Q: Which surface of the target does this binder cover?

A: The target is a DUF6083 domain-containing protein from Streptomyces. The binder, a nanobody, covers a patch of strands bearing two tryptophans, together with nearby loops and a phenylalanine on a helix. All structures and binding effects discussed here are computed predictions, not measurements.

Q: Here is the target sequence: MTATLVRAEHGQPLPERAEAVPSPGAGKPMTCRYCLAPGRWHTTVGGAWIPMEPDPFPAYRVPARHRWRIAPDGTALPLGRAVPADTCRVSHFSVCPARPAPLESPELLARWRSHGGRG

And here is the starting nanobody: EVQLVESGGGLVQAGGSLRLSCAASGFTVSDADMGWYRQAPGKQRVVVASINTDGDTKYPDSVKGRFTISRDNAKNTVYLQMNSLKPEDTAVYYCAKYDMETGLPDHWGQGTQVTVSS

Numbering straight along each chain, with no antibody scheme, how do they meet?

A: The binder's CDR2 lies over target strand residues Lys28, Trp41, Thr43, Gly47 and Trp49. Asp31 in CDR1 forms a salt bridge with target Arg33, while CDR3 reaches target Gly47, Ala48, Phe93 and Arg99. Framework residues Tyr37 and Val47 meet the target around Gly46. Each design is compared with the parent, meaning the best design so far.

Q: What does S50Q do in CDR2?

A: It gives a large predicted loss. Binder Ser50 hydrogen-bonds to target Trp49 and the backbone of target Gly47. With glutamine there is no reliable model of the complex, perhaps because the longer side chain cannot fit so near the strand.

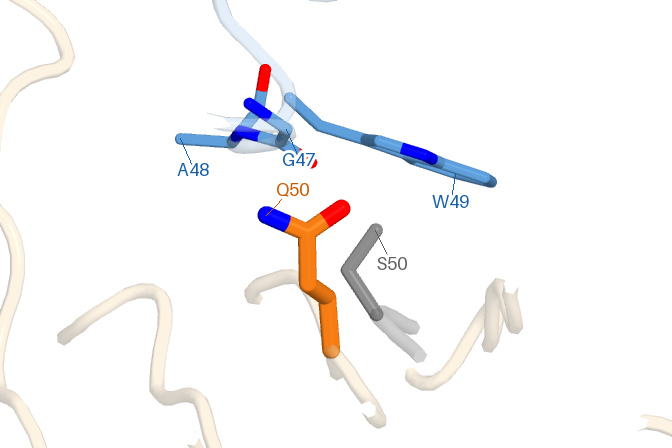
S50Q is shown with the old side chain in gray, the new one in orange, and target Gly47, Ala48 and Trp49 in blue. These views use one predicted model apiece and draw its polar contacts as dashes; the text goes by what most predictions agree on, which may be fewer bonds.

Q: And D56I, in the same loop?

A: That design comes out far behind in the prediction. Binder Asp56 rests against target Lys28 and Trp49 and forms a salt bridge with the lysine. Isoleucine cannot pair with that charge, a likely cause, though its own contacts are too uncertain to describe.

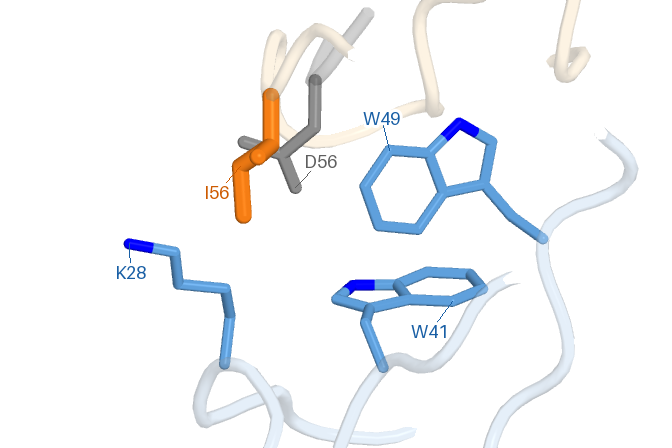
D56I is shown with target Lys28, Trp41 and Trp49.

Q: How does K58Y fare, further along CDR2?

A: Predicted affinity is about unchanged, so the parent stays. Binder Lys58 lies against target Thr43 and Trp49 and hydrogen-bonds to the threonine. Tyrosine drops that bond, keeps the packing and also touches target Gly47, which may be an even trade.

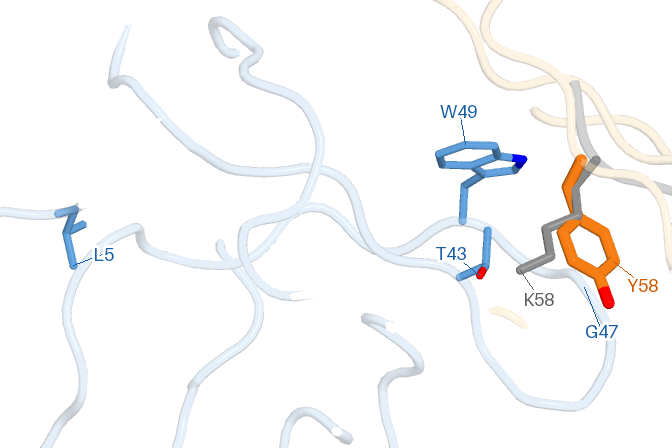
K58Y appears beside target Leu5, Thr43, Gly47 and Trp49.

Q: What about T53S, also in CDR2?

A: It comes out level in the prediction and is not kept. Binder Thr53 only grazes target Arg33 and Trp41, as does serine, so the methyl group that is removed seems to contribute little.

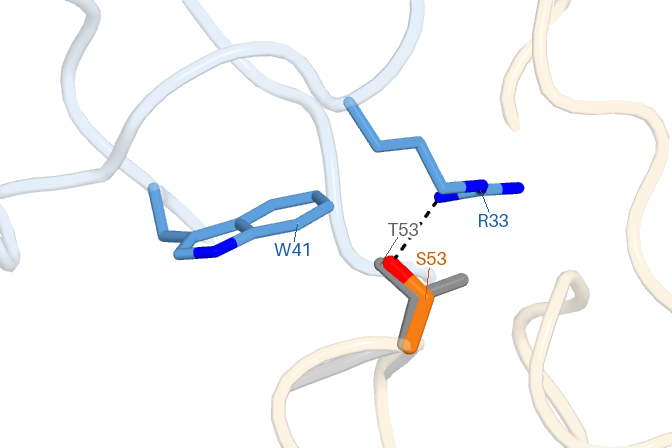
T53S is drawn with target Arg33 and Trp41.

Q: What happens with D33Q in CDR1?

A: Predicted affinity increases, and this design becomes the parent. Binder Asp33 hardly reaches target Trp41 and Trp49. Glutamine packs against Trp49 and hydrogen-bonds to its backbone, although binder Val47 loses contact with target Gly47. The benefit probably comes from the extra length and the amide, which can both donate and accept hydrogen bonds.

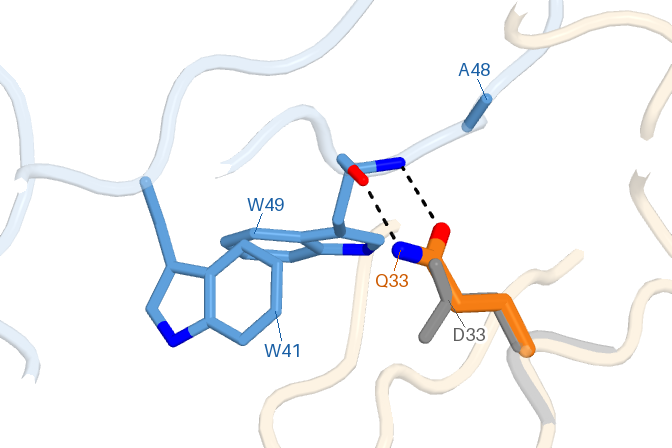
D33Q is shown near target Trp41, Ala48 and Trp49, with the old binder laid onto the new pose.

Q: With Gln33 in place, what does N52F do in CDR2?

A: It is expected to reduce affinity sharply. Binder Asn52 nestles against target Trp41 and Trp49. An aromatic ring might seem a natural partner for them, but this design cannot be placed on the target with confidence. There may be too little room for it.

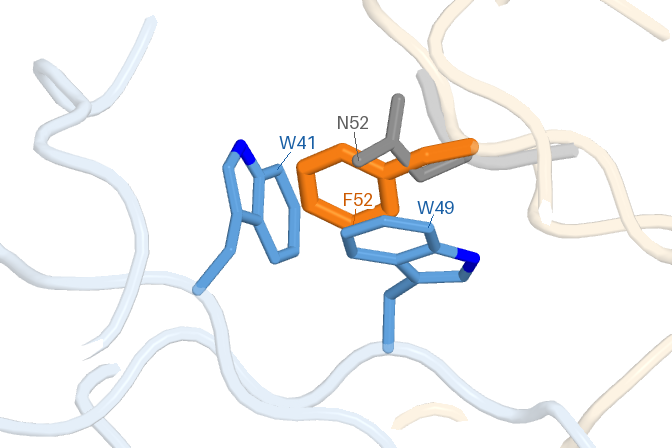
N52F is shown by target Trp41 and Trp49, with the variant laid onto the earlier design's pose.

Q: How does K58N compare with the parent?

A: The two are about even in the prediction, and lysine stays. Asparagine still touches target Thr43 and Trp49 but lacks the hydrogen bond to Thr43, and binder Ser50 and Tyr98 stop packing against target Gly47. As with tyrosine, that bond appears dispensable.

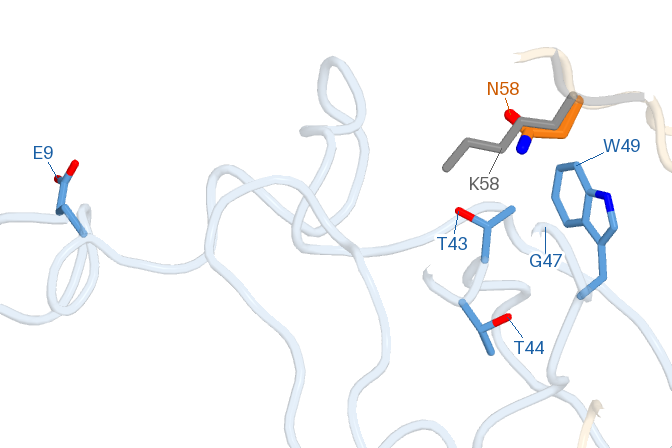
K58N appears with target Glu9, Thr43, Thr44, Gly47 and Trp49.

Q: And S50N?

A: Predicted affinity decreases steeply. Asparagine retains serine's hydrogen bonds to target Trp49 and the Gly47 backbone, but loses the packing against Gly47. Binder Tyr98 also loses a hydrogen bond to the backbone of target Gly46, while binder Gln33 gains contact with target Ala48. These small shifts don't fully explain such a drop; crowding is one possibility.

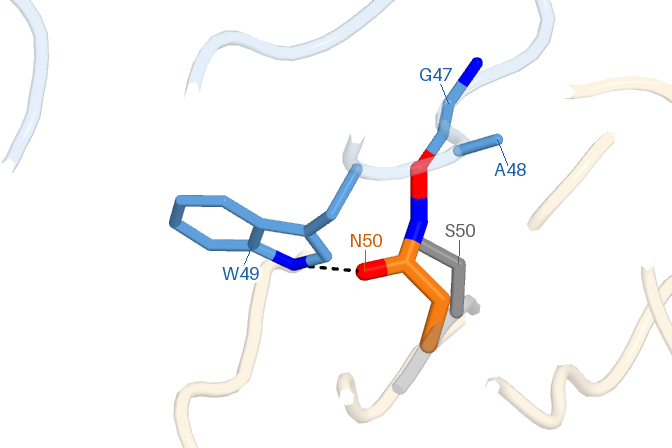
S50N is drawn beside target Gly47, Ala48 and Trp49.

Q: What does N52T bring?

A: A large predicted loss. No dependable arrangement emerges to replace the packing of binder Asn52 against target Trp41 and Trp49. Threonine is small and polar, so bulk alone cannot explain this position; the shape of asparagine's flat amide may matter.

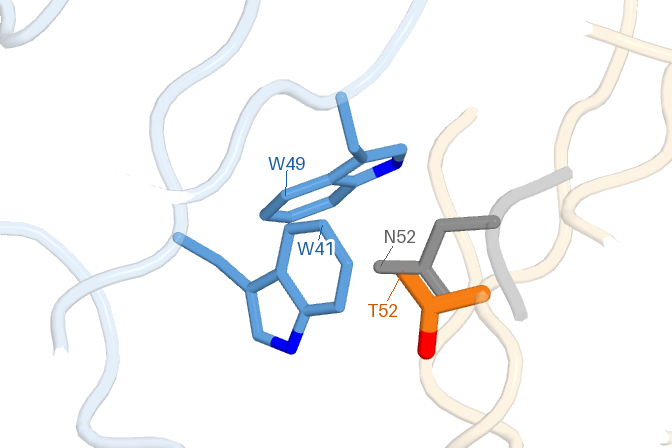
N52T is shown with target Trp41 and Trp49.

Q: What about Y59R, at the end of CDR2?

A: It is expected to make little difference, and the parent stands. Neither side chain holds a lasting contact with the target, which fits that result. Elsewhere, binder Val47 regains target Gly47, and the backbone of binder Ser30 loses a hydrogen bond to target Arg33.

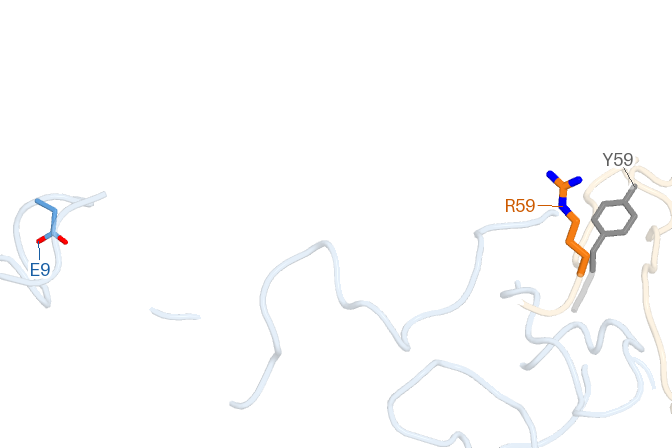
Y59R appears with target Glu9.

Q: In CDR3, how does E101W do?

A: Predicted affinity holds roughly steady, so the swap is not carried forward. Binder Glu101 packs against target Arg99 and forms a salt bridge with it. Tryptophan lies against both Arg99 and target Phe93, while binder Val47 and Met100 pick up target Gly47 and Tyr34, respectively. Added packing may offset the lost charge pair.

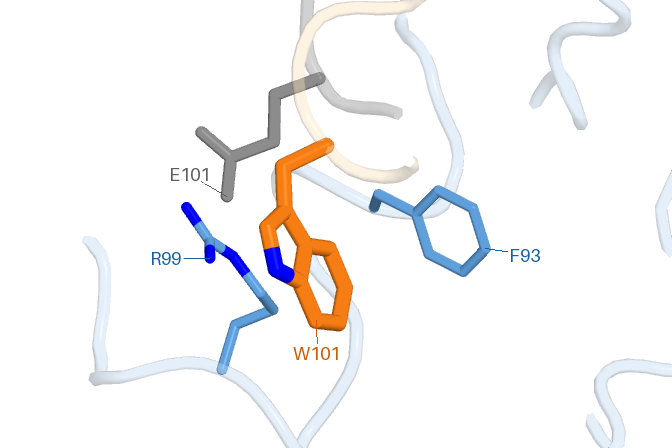
E101W is drawn with target Phe93 and Arg99.

Q: And N52L?

A: This one falls far behind in the prediction, with no trustworthy pose. Leucine is close to asparagine in size and branching but has no polar group. That suggests the binder benefits from the amide itself where it meets target Trp41 and Trp49, although the contacts don't show why.

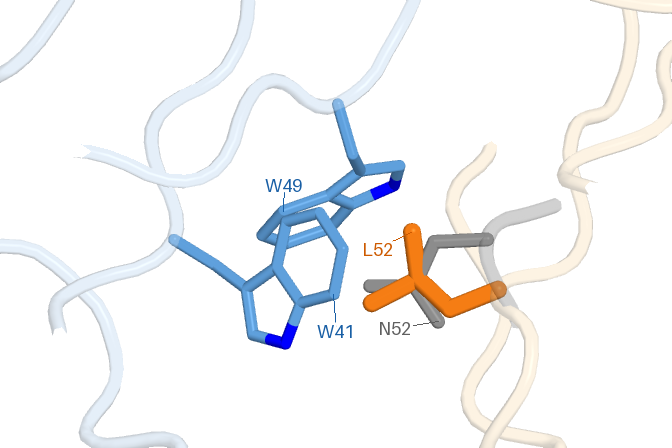
N52L is shown beside target Trp41 and Trp49.

Q: What does T53I do?

A: It is expected to enhance affinity, and it joins D33Q in the parent. Where threonine only brushes target Arg33 and Trp41, binder Ile53 packs against both, and its backbone hydrogen-bonds to Arg33. Binder Val47 also recovers its contact with target Gly47. A somewhat larger nonpolar side chain seems to fill space that threonine and serine leave open.

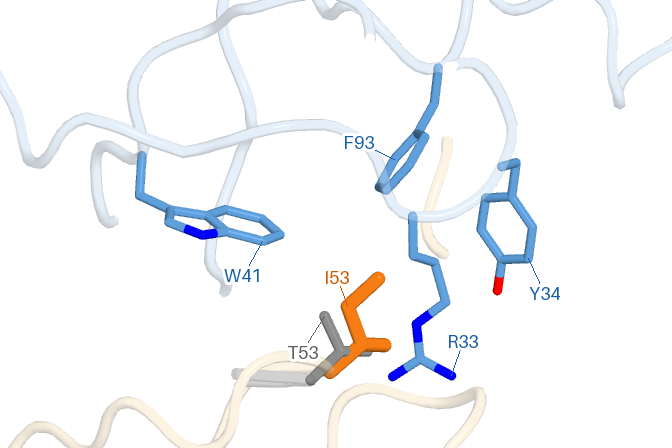
T53I appears among target Arg33, Tyr34, Trp41 and Phe93.

Q: How about G103V in CDR3?

A: That is a predicted gain, making this design the parent. Binder Gly103, with no side chain, scarcely meets target Thr44, Ala48 and Ile50. Valine settles against Ala48 and Ile50, a plausible hydrophobic match.

The rest of the interface shifts too. Binder Asp31 gains a hydrogen bond to target Tyr34, binder Ile53 packs against that tyrosine, and binder Gln33 reaches target Ala48. In exchange, binder Tyr37 loses its bond to the target Gly46 backbone, and binder Val47 and Ser50 no longer pack against target Gly47.

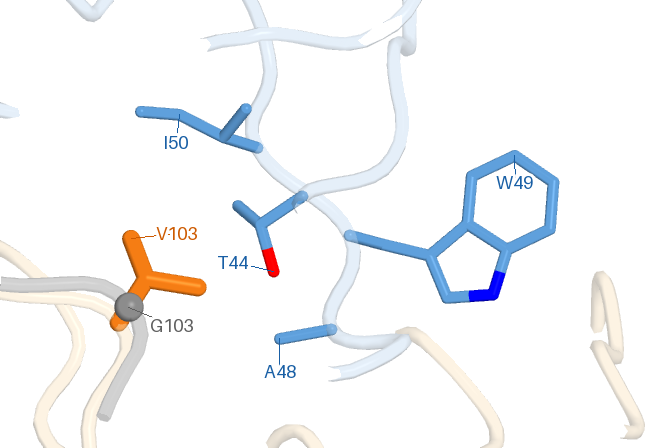
G103V is drawn with target Thr44, Ala48, Trp49 and Ile50.

Q: What happens with Q33I?

A: It is expected to hurt, so glutamine stays. Isoleucine packs against target Trp41 and Trp49, but gives up target Ala48 and the hydrogen bond to the Trp49 backbone. Other contacts move both ways: binder Tyr37 and Lys58 regain hydrogen bonds, for example, while binder Ile53 and Met100 lose target Tyr34 and Arg99, respectively. Since aspartate also lacks the bond to Trp49, that bond may be what sets glutamine apart.

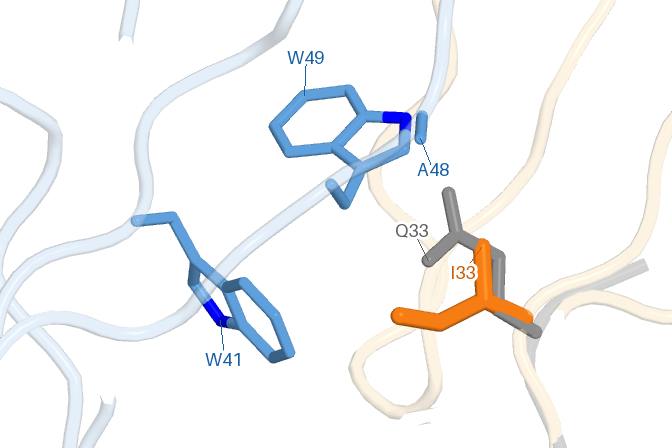
Q33I is shown near target Trp41, Ala48 and Trp49.

Q: And I53W?

A: Predicted affinity decreases greatly. Tryptophan touches target Arg33, Trp41 and Phe93, but lacks isoleucine's backbone hydrogen bond to Arg33 and its packing against target Tyr34. Binder Asp31 loses its bond to Tyr34 as well, and binder Val103 trades target Ala48 for Trp68. The large ring probably unsettles its neighbors.

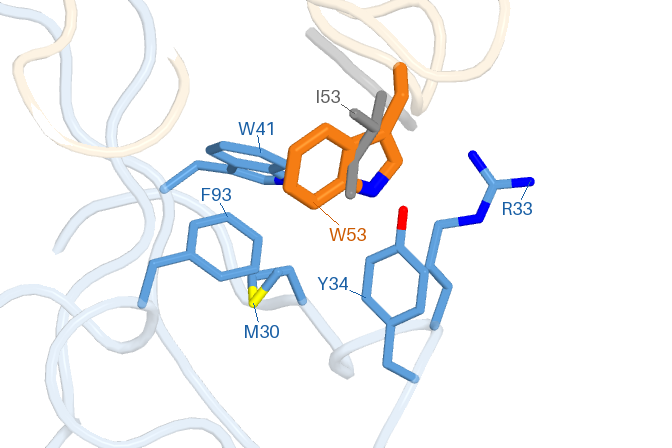
I53W appears with target Met30, Arg33, Tyr34, Trp41 and Phe93.

Q: Next door in CDR2, what does D54L do?

A: It is expected to hurt badly. Binder Asp54 both packs against target Trp41 and hydrogen-bonds to it. The leucine design has no confidently modelled position, but its side chain cannot accept a hydrogen bond, which may account for the loss.

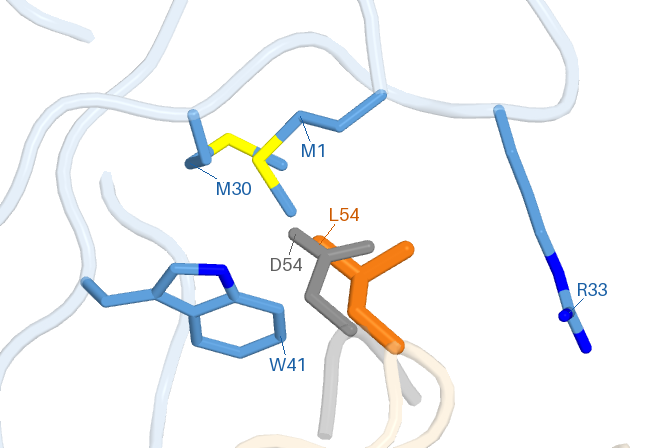
D54L is drawn with target Met1, Met30, Arg33 and Trp41.

Q: How does S50G fare?

A: It comes out behind in the prediction. Without serine's hydroxyl, the hydrogen bonds to target Trp49 and the Gly47 backbone disappear, leaving only a faint touch on Gly47. Binder Lys58 also loses contact with that residue. Alongside the glutamine and asparagine swaps, this suggests a site suited to something both small and able to hydrogen-bond.

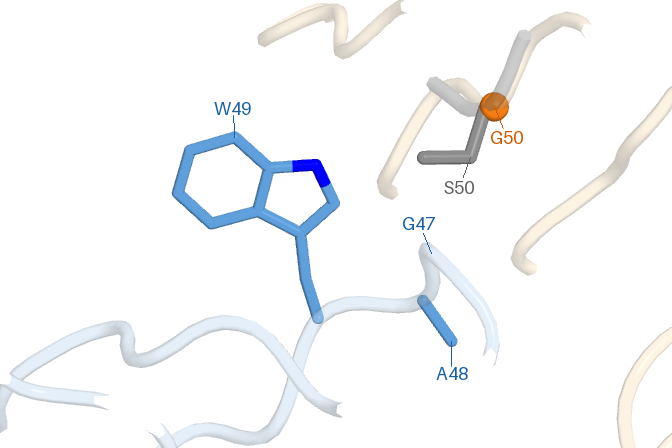
S50G is shown beside target Gly47, Ala48 and Trp49.

Q: Which design is best overall?

A: D33Q+T53I+G103V, which comes out far ahead of the start in the prediction and has a confidently modelled interface. Its sequence is: EVQLVESGGGLVQAGGSLRLSCAASGFTVSDAQMGWYRQAPGKQRVVVASINIDGDTKYPDSVKGRFTISRDNAKNTVYLQMNSLKPEDTAVYYCAKYDMETVLPDHWGQGTQVTVSS

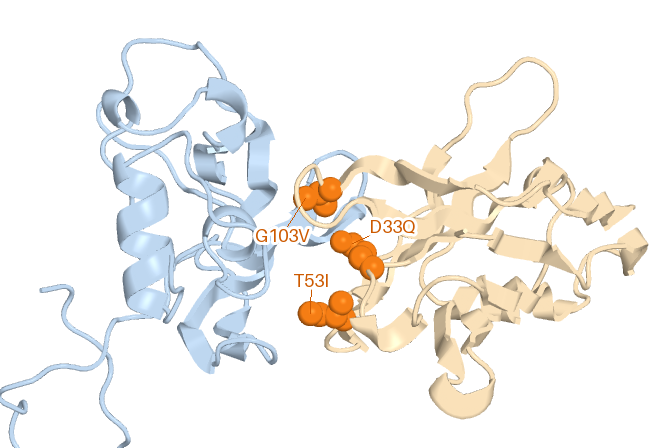
The whole final complex is shown with the target in pale blue, the binder in pale orange, and the side chains from D33Q+T53I+G103V as orange spheres.

Q: So what does this target want from a binder?

A: The predictions favor compact polar side chains around target Trp41 and Trp49: binder Ser50, Asn52 and Asp54, with Asp56 paired to target Lys28. They also favor filling nearby gaps by a modest amount. On the binder, that means glutamine at 33 to reach the target Trp49 backbone, isoleucine at 53 against target Tyr34 and Trp41, and valine at 103 against target Ala48 and Ile50. Binder positions 58, 59 and 101 tolerate the swaps tried, with no predicted benefit.

The predictions argue against enlarging or removing the binder's side chain at 50, replacing Asn52, putting tryptophan at 53, or trading the polar groups at 33, 54 and 56 for hydrocarbon. Even on this aromatic surface, the nonpolar swaps expected to help are moderate in size and sit where the starting residue hardly reaches the target.